Antibody Fv design against a thioredoxin family protein

The target was a thioredoxin family protein from Leeia.

Target sequence: MFRIPSLTAVLLTLPLWLMSQMAHALEIKPYSAATLQTLQAEGKPVAVHFHADWCPTCRAQSLSFQAMKQDTQLKDVTLLVANYDTEAALKQRMQIRAQSTVVVFRGKHETARQGGYTEVAPLKTALLTAVAH

Starting Fv, with VH and VL each numbered sequentially: VH: EVQLVESGGGLVQPGGSLRLSCAASGYTFSSYVINWVRQAPGKGLEWVGWISFSSGKKTYAADFKRRFTFSLDTSKSTAYLQMNSLRAEDTAVYYCAKTSSGLYSRKDFKIVWGQGTLVTVSS VL: DIQLTQSPSSLSASVGDRVTITCSASQDIGNLLNWYQQKPGKAPKVLIYFASWLDSGVPSRFSGSGSGTDFTLTISSLQPEDFATYYCQQHHGTPYTFGQGTKVEIK

Predicted complex (target, then binder):
Amino acid sequence: MFRIPSLTAVLLTLPLWLMSQMAHALEIKPYSAATLQTLQAEGKPVAVHFHADWCPTCRAQSLSFQAMKQDTQLKDVTLLVANYDTEAALKQRMQIRAQSTVVVFRGKHETARQGGYTEVAPLKTALLTAVAH
Amino acid sequence: EVQLVESGGGLVQPGGSLRLSCAASGYTFSSYVINWVRQAPGKGLEWVGWISFSSGKKTYAADFKRRFTFSLDTSKSTAYLQMNSLRAEDTAVYYCAKTSSGLYSRKDFKIVWGQGTLVTVSS
Amino acid sequence: DIQLTQSPSSLSASVGDRVTITCSASQDIGNLLNWYQQKPGKAPKVLIYFASWLDSGVPSRFSGSGSGTDFTLTISSLQPEDFATYYCQQHHGTPYTFGQGTKVEIK
């Protein structure tokens, strides 16, 4: 006996599929040592943005990163936002001399380091260095 | 609308001290920076340093580190520049400038300057 | 320290002229450059952030361009209120520094 699936079942599958597609863009998260270690151990593309609320350059960069959240070329990249004023151990280990620095990794390998650029194009270029072609 | 008013300028002898105030009025964003900039008569602009209202972090140009000190009174939305061991070359109009940044668009970025206060160092 | 050199130091122009002012940095500063206008007896006023971001309320005849070491402020059609001194300022590294200024005078 053939059964016709209900309209309710079709509607439930569409929302879940759309949510899955949106989750594959640039992820922006607070820095934690555990999160960075996990992503690097997994060989994942990850960047660290050294941010301070008093820093206009950092705020301008954040606007550009927010614009990238829908960019599918960055679907596997995670951006970790580190507090420049409080992350002393991280700054020393990565030799961070200035706020607004972005350091990019493919796994444990640093692929780019950039300061002084706030526009989408140069920032996206830096993030893409972590992405395999 | 944000306004900045500098005060405390005047005539002082070499080796003297002055404290400049930079009072902010109107609606202000809590996470902002005050830059101090000076301009000697007929000369260009020279950065003295900045102080953050949110963190209290300070940075000075090297020539001023030993003689100039920034401080805040956050309850009065006022920044201070304490100037000690003043020299004739410190004669200038001293400006404060507030830099604030928005969360949502580049139109939320603002730099507001005060009118300046004159410091004259002369015997 | 990062040195900024403006060119020219002064110029004379007529209302309606296209005016171009350059600022050269002694090292790569990305796009971390602001432009200011200052009239005699007044405080500076920001025109442009981050090399190219026009401040709100600034007329669209003003534009900025450049990155790295070479930057340009352009006034597409000079107006009477545009006669002033213009400064570039970098905020890439401390100490922050200004160019020496460019005085734009009526013919």

All structures and binding outcomes described here were computed, and none was measured in an experiment.

The first mutant, VH S52A in CDR-H2, ranked better than the starting design and became the parent. Serine and alanine both rested against target W54, a loop residue. Removing a hydroxyl beside the indole ring may have suited that largely nonpolar surface, but the contacts stayed the same and did not explain the gain.

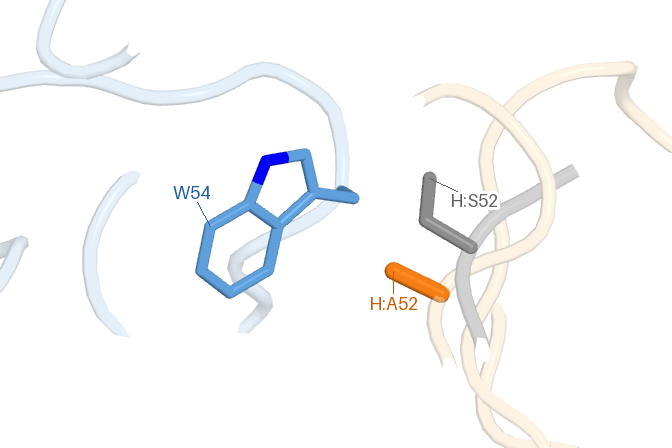
VH S52A beside target W54, with the old side chain in gray, the new one in orange and the target in blue. These views use one predicted model apiece and draw its polar contacts as dashes; the description keeps to bonds found in a majority of the models.

VH L103V in CDR-H3 was paired with VL F50Y in CDR-L2, and predicted affinity decreased sharply. VH L103 had leaned on target R59, which the shorter valine hardly reached. VL F50 had covered target P56, T57, A60 and T118, whereas tyrosine kept only the T118 packing and hydrogen-bonded to the T57 backbone. Packing was also lost between VH S31 and target D53, VH V33 and target W54, and VL W53 and target A60. This suggested a wider shift in fit, though neither change could be blamed alone.

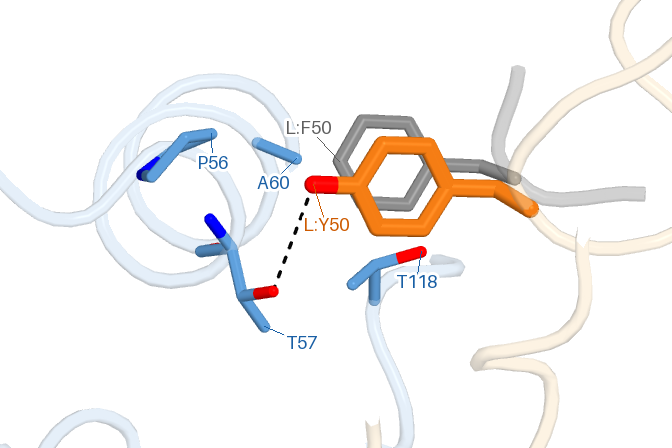
VL F50Y with target P56, T57, A60 and T118.

VL L32Q in CDR-L1 was predicted to be neutral and was not kept. Glutamine lay against target T57 and G116 as leucine had, and added a hydrogen bond to T57, while VH S31 gained one to target R59. The position thus accepted a polar side chain, perhaps with the new bonding only repaying the cost of taking the amide out of water.

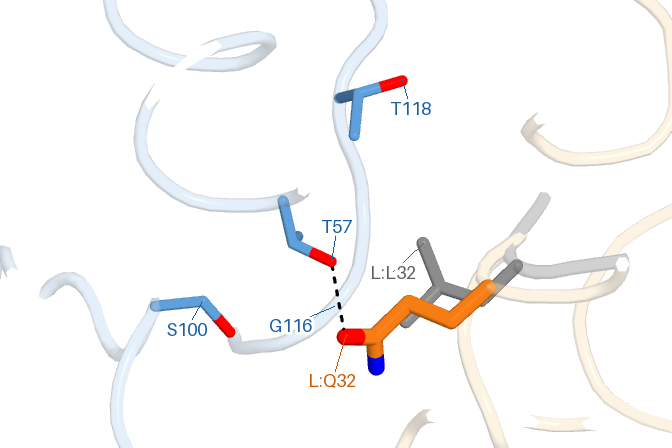
VL L32Q with target T57, S100, G116 and T118.

Combining VH L103Y and VH F109V, both in CDR-H3, was predicted to be highly damaging. In the parent, VH L103 met target R59, and VH F109 spread over P56, R59 and A60 on the same target helix. The mutant could not be placed reliably, so its contacts were unknown. Valine may have been too small to replace the ring, although the tyrosine could also have contributed.

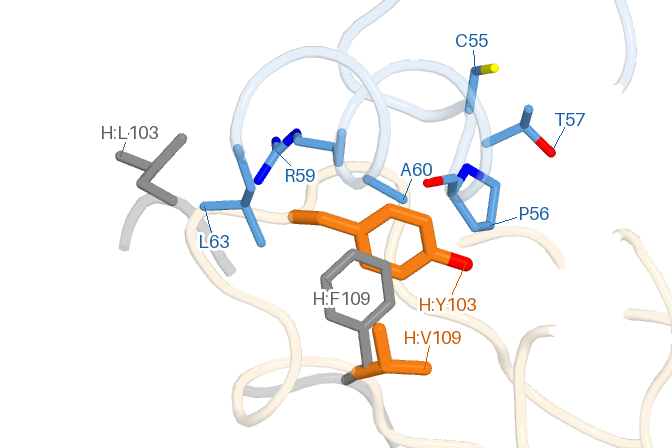
VH L103Y and VH F109V overlaid on the parent's pose, with target C55, P56, T57, R59, A60 and L63.

Another CDR-H3 pair, VH T99M with VH F109E, ranked far worse than the parent. Both original residues had touched target P56, and the mutant gave no dependable binding arrangement. Glutamate might seem a natural partner for target R59, but it probably put a charge where P56 and A60 offered only hydrocarbon. Any effect of the longer methionine could not be separated out.

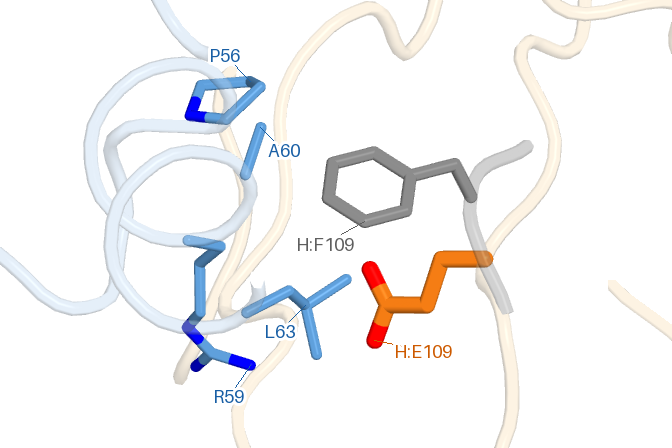
VH F109E overlaid on the parent's pose, with target P56, R59, A60 and L63.

With VH F109Q alone, computed binding went down steeply, and the parent again stayed in place. The mutant's position on the target was uncertain, but this time a single change was responsible. Since an uncharged amide also failed, the likeliest common thread with valine and glutamate was the loss of a broad hydrophobic ring against target P56, R59 and A60.

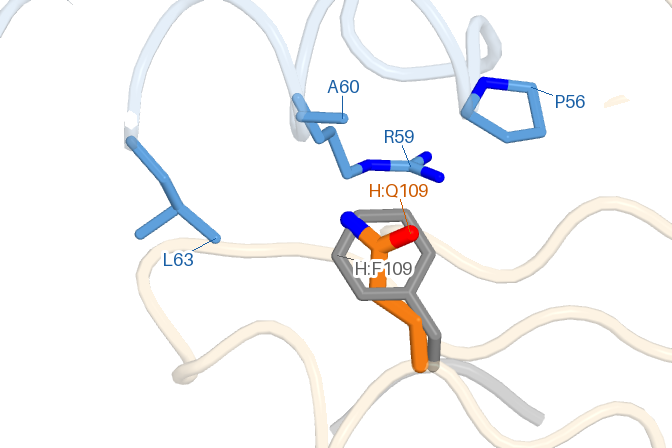
VH F109Q with target P56, R59, A60 and L63.

VH L103F together with VL L32S was predicted to be beneficial, and this mutant became the parent. Where leucine had reached only target R59, VH F103 lay across P56, R59, A60 and L63, and its backbone hydrogen-bonded to R59. VL S32 replaced leucine's packing with hydrogen bonds to target T57 and the G116 backbone. Nearby, VH S101 gained a hydrogen bond to the target D53 backbone and packing against W54, and VL N31 settled against target T118. In exchange, VH S31, A52 and T99 lost their packing against target D53, W54 and P56, respectively. A ring on the helix face and a small hydroxyl beside the loop both made chemical sense, but the gain belonged to the pair.

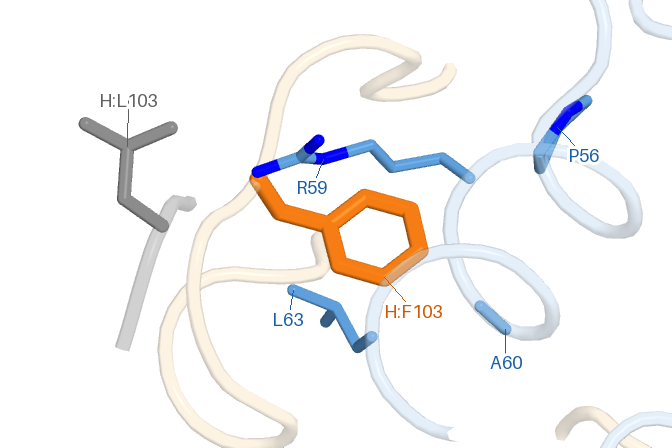
VH L103F, with the earlier binder overlaid on the mutant's pose, beside target P56, R59, A60 and L63.

The CDR-L1 changes VL D28V and VL N31W were predicted to be strongly deleterious. VL D28 had hydrogen-bonded to and packed against target Y117. VL N31 had paired its backbone with that of target G116 and bonded to both the backbone and side chain of T118. No trustworthy pose emerged for the mutant. Valine and a bulky tryptophan presumably could not reproduce this close polar network, though their separate effects were untested.

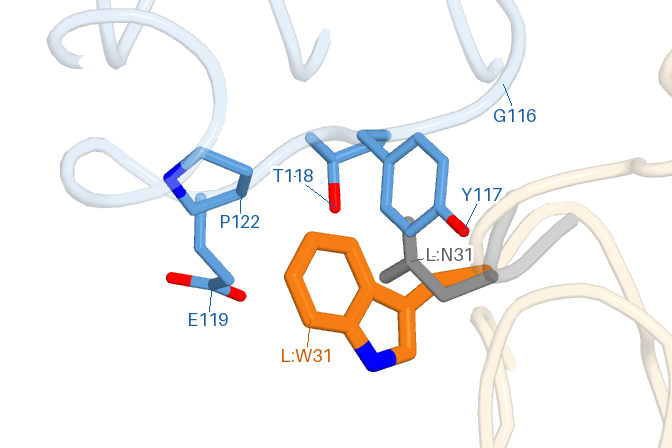
VL N31W with target G116, Y117, T118, E119 and P122.

VL W53Y in CDR-L2 plus VL H91E in CDR-L3 left predicted affinity about the same, and the pair was not adopted. Tyrosine preserved tryptophan's hydrogen bond to target E119 and added packing there. Glutamate lost histidine's hydrogen bond to target T57 and only grazed T57 and Q99. New hydrogen bonds linked VH R106 to the target A60 backbone, VL S32 to the target G116 backbone and VL H92 to target S100, so gains and losses may have cancelled.

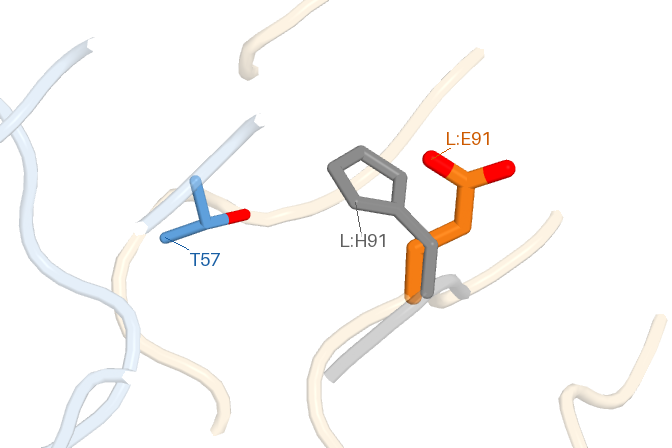
VL H91E with target T57.

When VH F103P accompanied VL H91E, the mutant ranked worse. Proline gave up the ring's broad coverage of the helix and its backbone hydrogen bond, keeping only a faint contact with target R59. VL E91 again failed to bond to target T57. The VH G102 backbone bonded to target R59, and VH F109 regained packing on R59 and A60, but this was evidently not enough. As VL H91E had also appeared in a neutral pair, proline was the likelier cause, though it was not isolated.

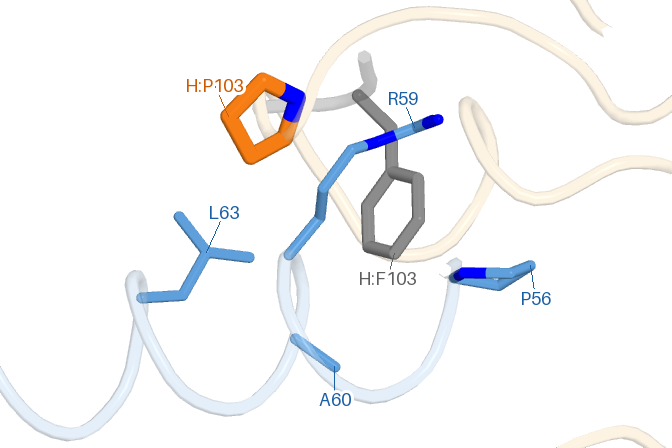
VH F103P with target P56, R59, A60 and L63.

The reversion VH A52S, made with VH Y104E in CDR-H3, was predicted to be tolerated without benefit, so the parent was retained. Glutamate exchanged tyrosine's packing against target R59 for a salt bridge, apparently an even trade. Alanine and serine at VH 52 both scarcely met target W54, hinting that the earlier preference for alanine mattered less in this pose.

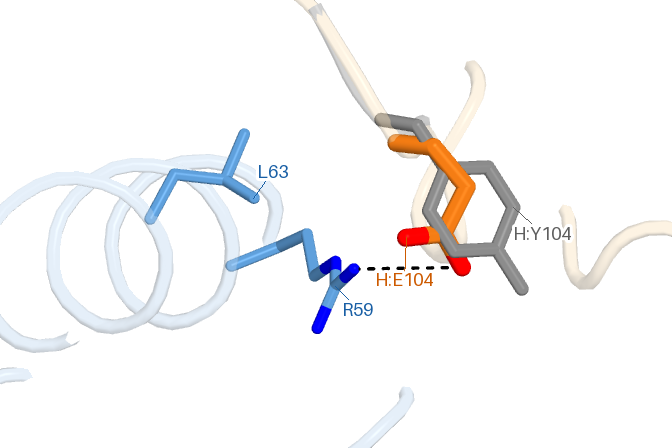
VH Y104E with target R59 and L63.

Computed binding held roughly steady with VH S101V in CDR-H3 and VL F50L, and neither was carried forward. Valine lost serine's hydrogen bond to the target D53 backbone but packed against P56 as well as W54. Leucine kept target T57 while giving up P56, A60 and T118, and VL W53 picked up contact with A60. Added hydrophobic packing may have offset the smaller side chain at VL 50.

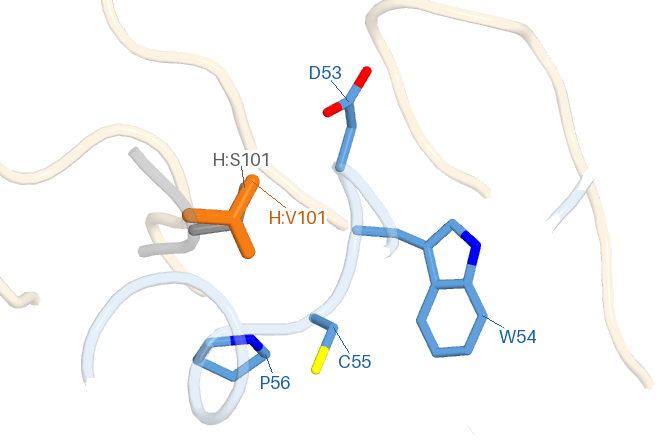
VH S101V with target D53, W54, C55 and P56.

VL W53Y was then combined with VL H92G in CDR-L3, and predicted affinity increased, making this the parent. Tyrosine again both bonded to and packed against target E119. VL H92 had touched target G115 and bonded to Q99 through its backbone, whereas glycine only brushed A98 and Q99. The VL H91 backbone took over the bond to target Q99, and VL S32 gained a main-chain hydrogen bond with target G116. Glycine's flexibility may have let the loops settle, but VL W53Y was never tested alone and the credit could not be divided.

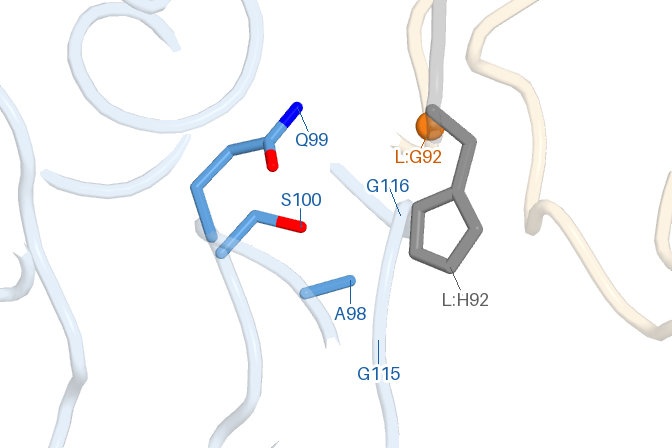
VL H92G with target A98, Q99, S100, G115 and G116.

VH W50I in CDR-H2 ranked about level with the parent and was not kept. Isoleucine still lay against target W54. VH S54 and S55 gained hydrogen bonds to target D53, and VL T94 reached target W54, while VH S101 lost its hold on target D53 and W54, and VL F50 its packing on target T57. A smaller hydrophobic residue seemed sufficient once its neighbours had rearranged.

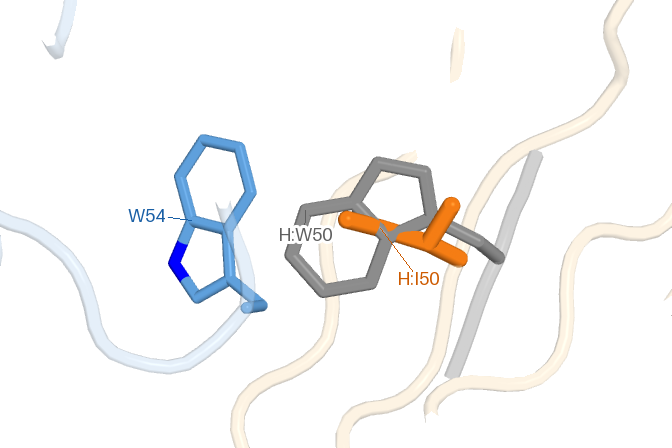
VH W50I with target W54.

The best design overall carried VH S52A and L103F with VL L32S, W53Y and H92G. It ranked far better than the starting Fv, and its interface was predicted with confidence.

Final sequence: VH: EVQLVESGGGLVQPGGSLRLSCAASGYTFSSYVINWVRQAPGKGLEWVGWIAFSSGKKTYAADFKRRFTFSLDTSKSTAYLQMNSLRAEDTAVYYCAKTSSGFYSRKDFKIVWGQGTLVTVSS VL: DIQLTQSPSSLSASVGDRVTITCSASQDIGNSLNWYQQKPGKAPKVLIYFASYLDSGVPSRFSGSGSGTDFTLTISSLQPEDFATYYCQQHGGTPYTFGQGTKVEIK

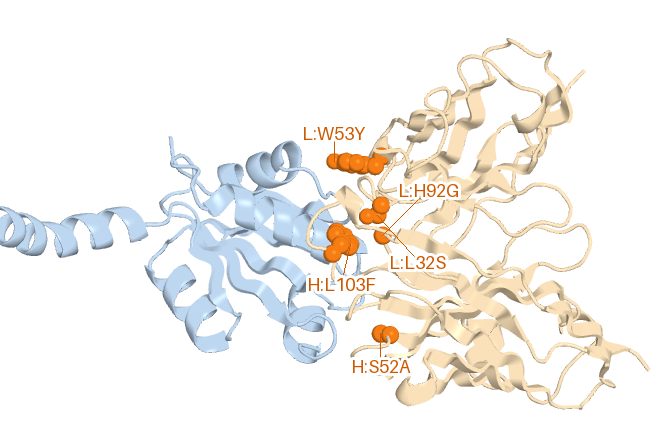
The final complex, with the target in pale blue, the binder in pale orange and side chains that differ from the start as orange spheres.

Overall, the predictions favored hydrophobic rings against the target helix from P56 to L63. VH F103 covered that face, supported by VH F109 and VL F50. At the target loop from G116 to E119, they favored hydrogen-bonding side chains: compact VL D28, N31 and S32, along with VL Y53 and a salt bridge from VH R106 to target E119. VL H91 bonded to target T57 and Q99, with glycine beside it at VL 92. Target W54 was enclosed by VH V33, W50, K57 and S101, with VH K57 also forming a salt bridge to target D85. There was room for isoleucine at VH 50 and, within paired changes, for valine at VH 101, glutamate at VH 104 and leucine at VL 50.

The clearest thing to avoid was replacing VH F109 with a polar or small residue, although that was tested only before VH F103 was present. On the evidence of paired changes, the predictions also disfavored valine or proline at VH 103, tyrosine at VL 50, and hydrophobic replacements for VL D28 and N31.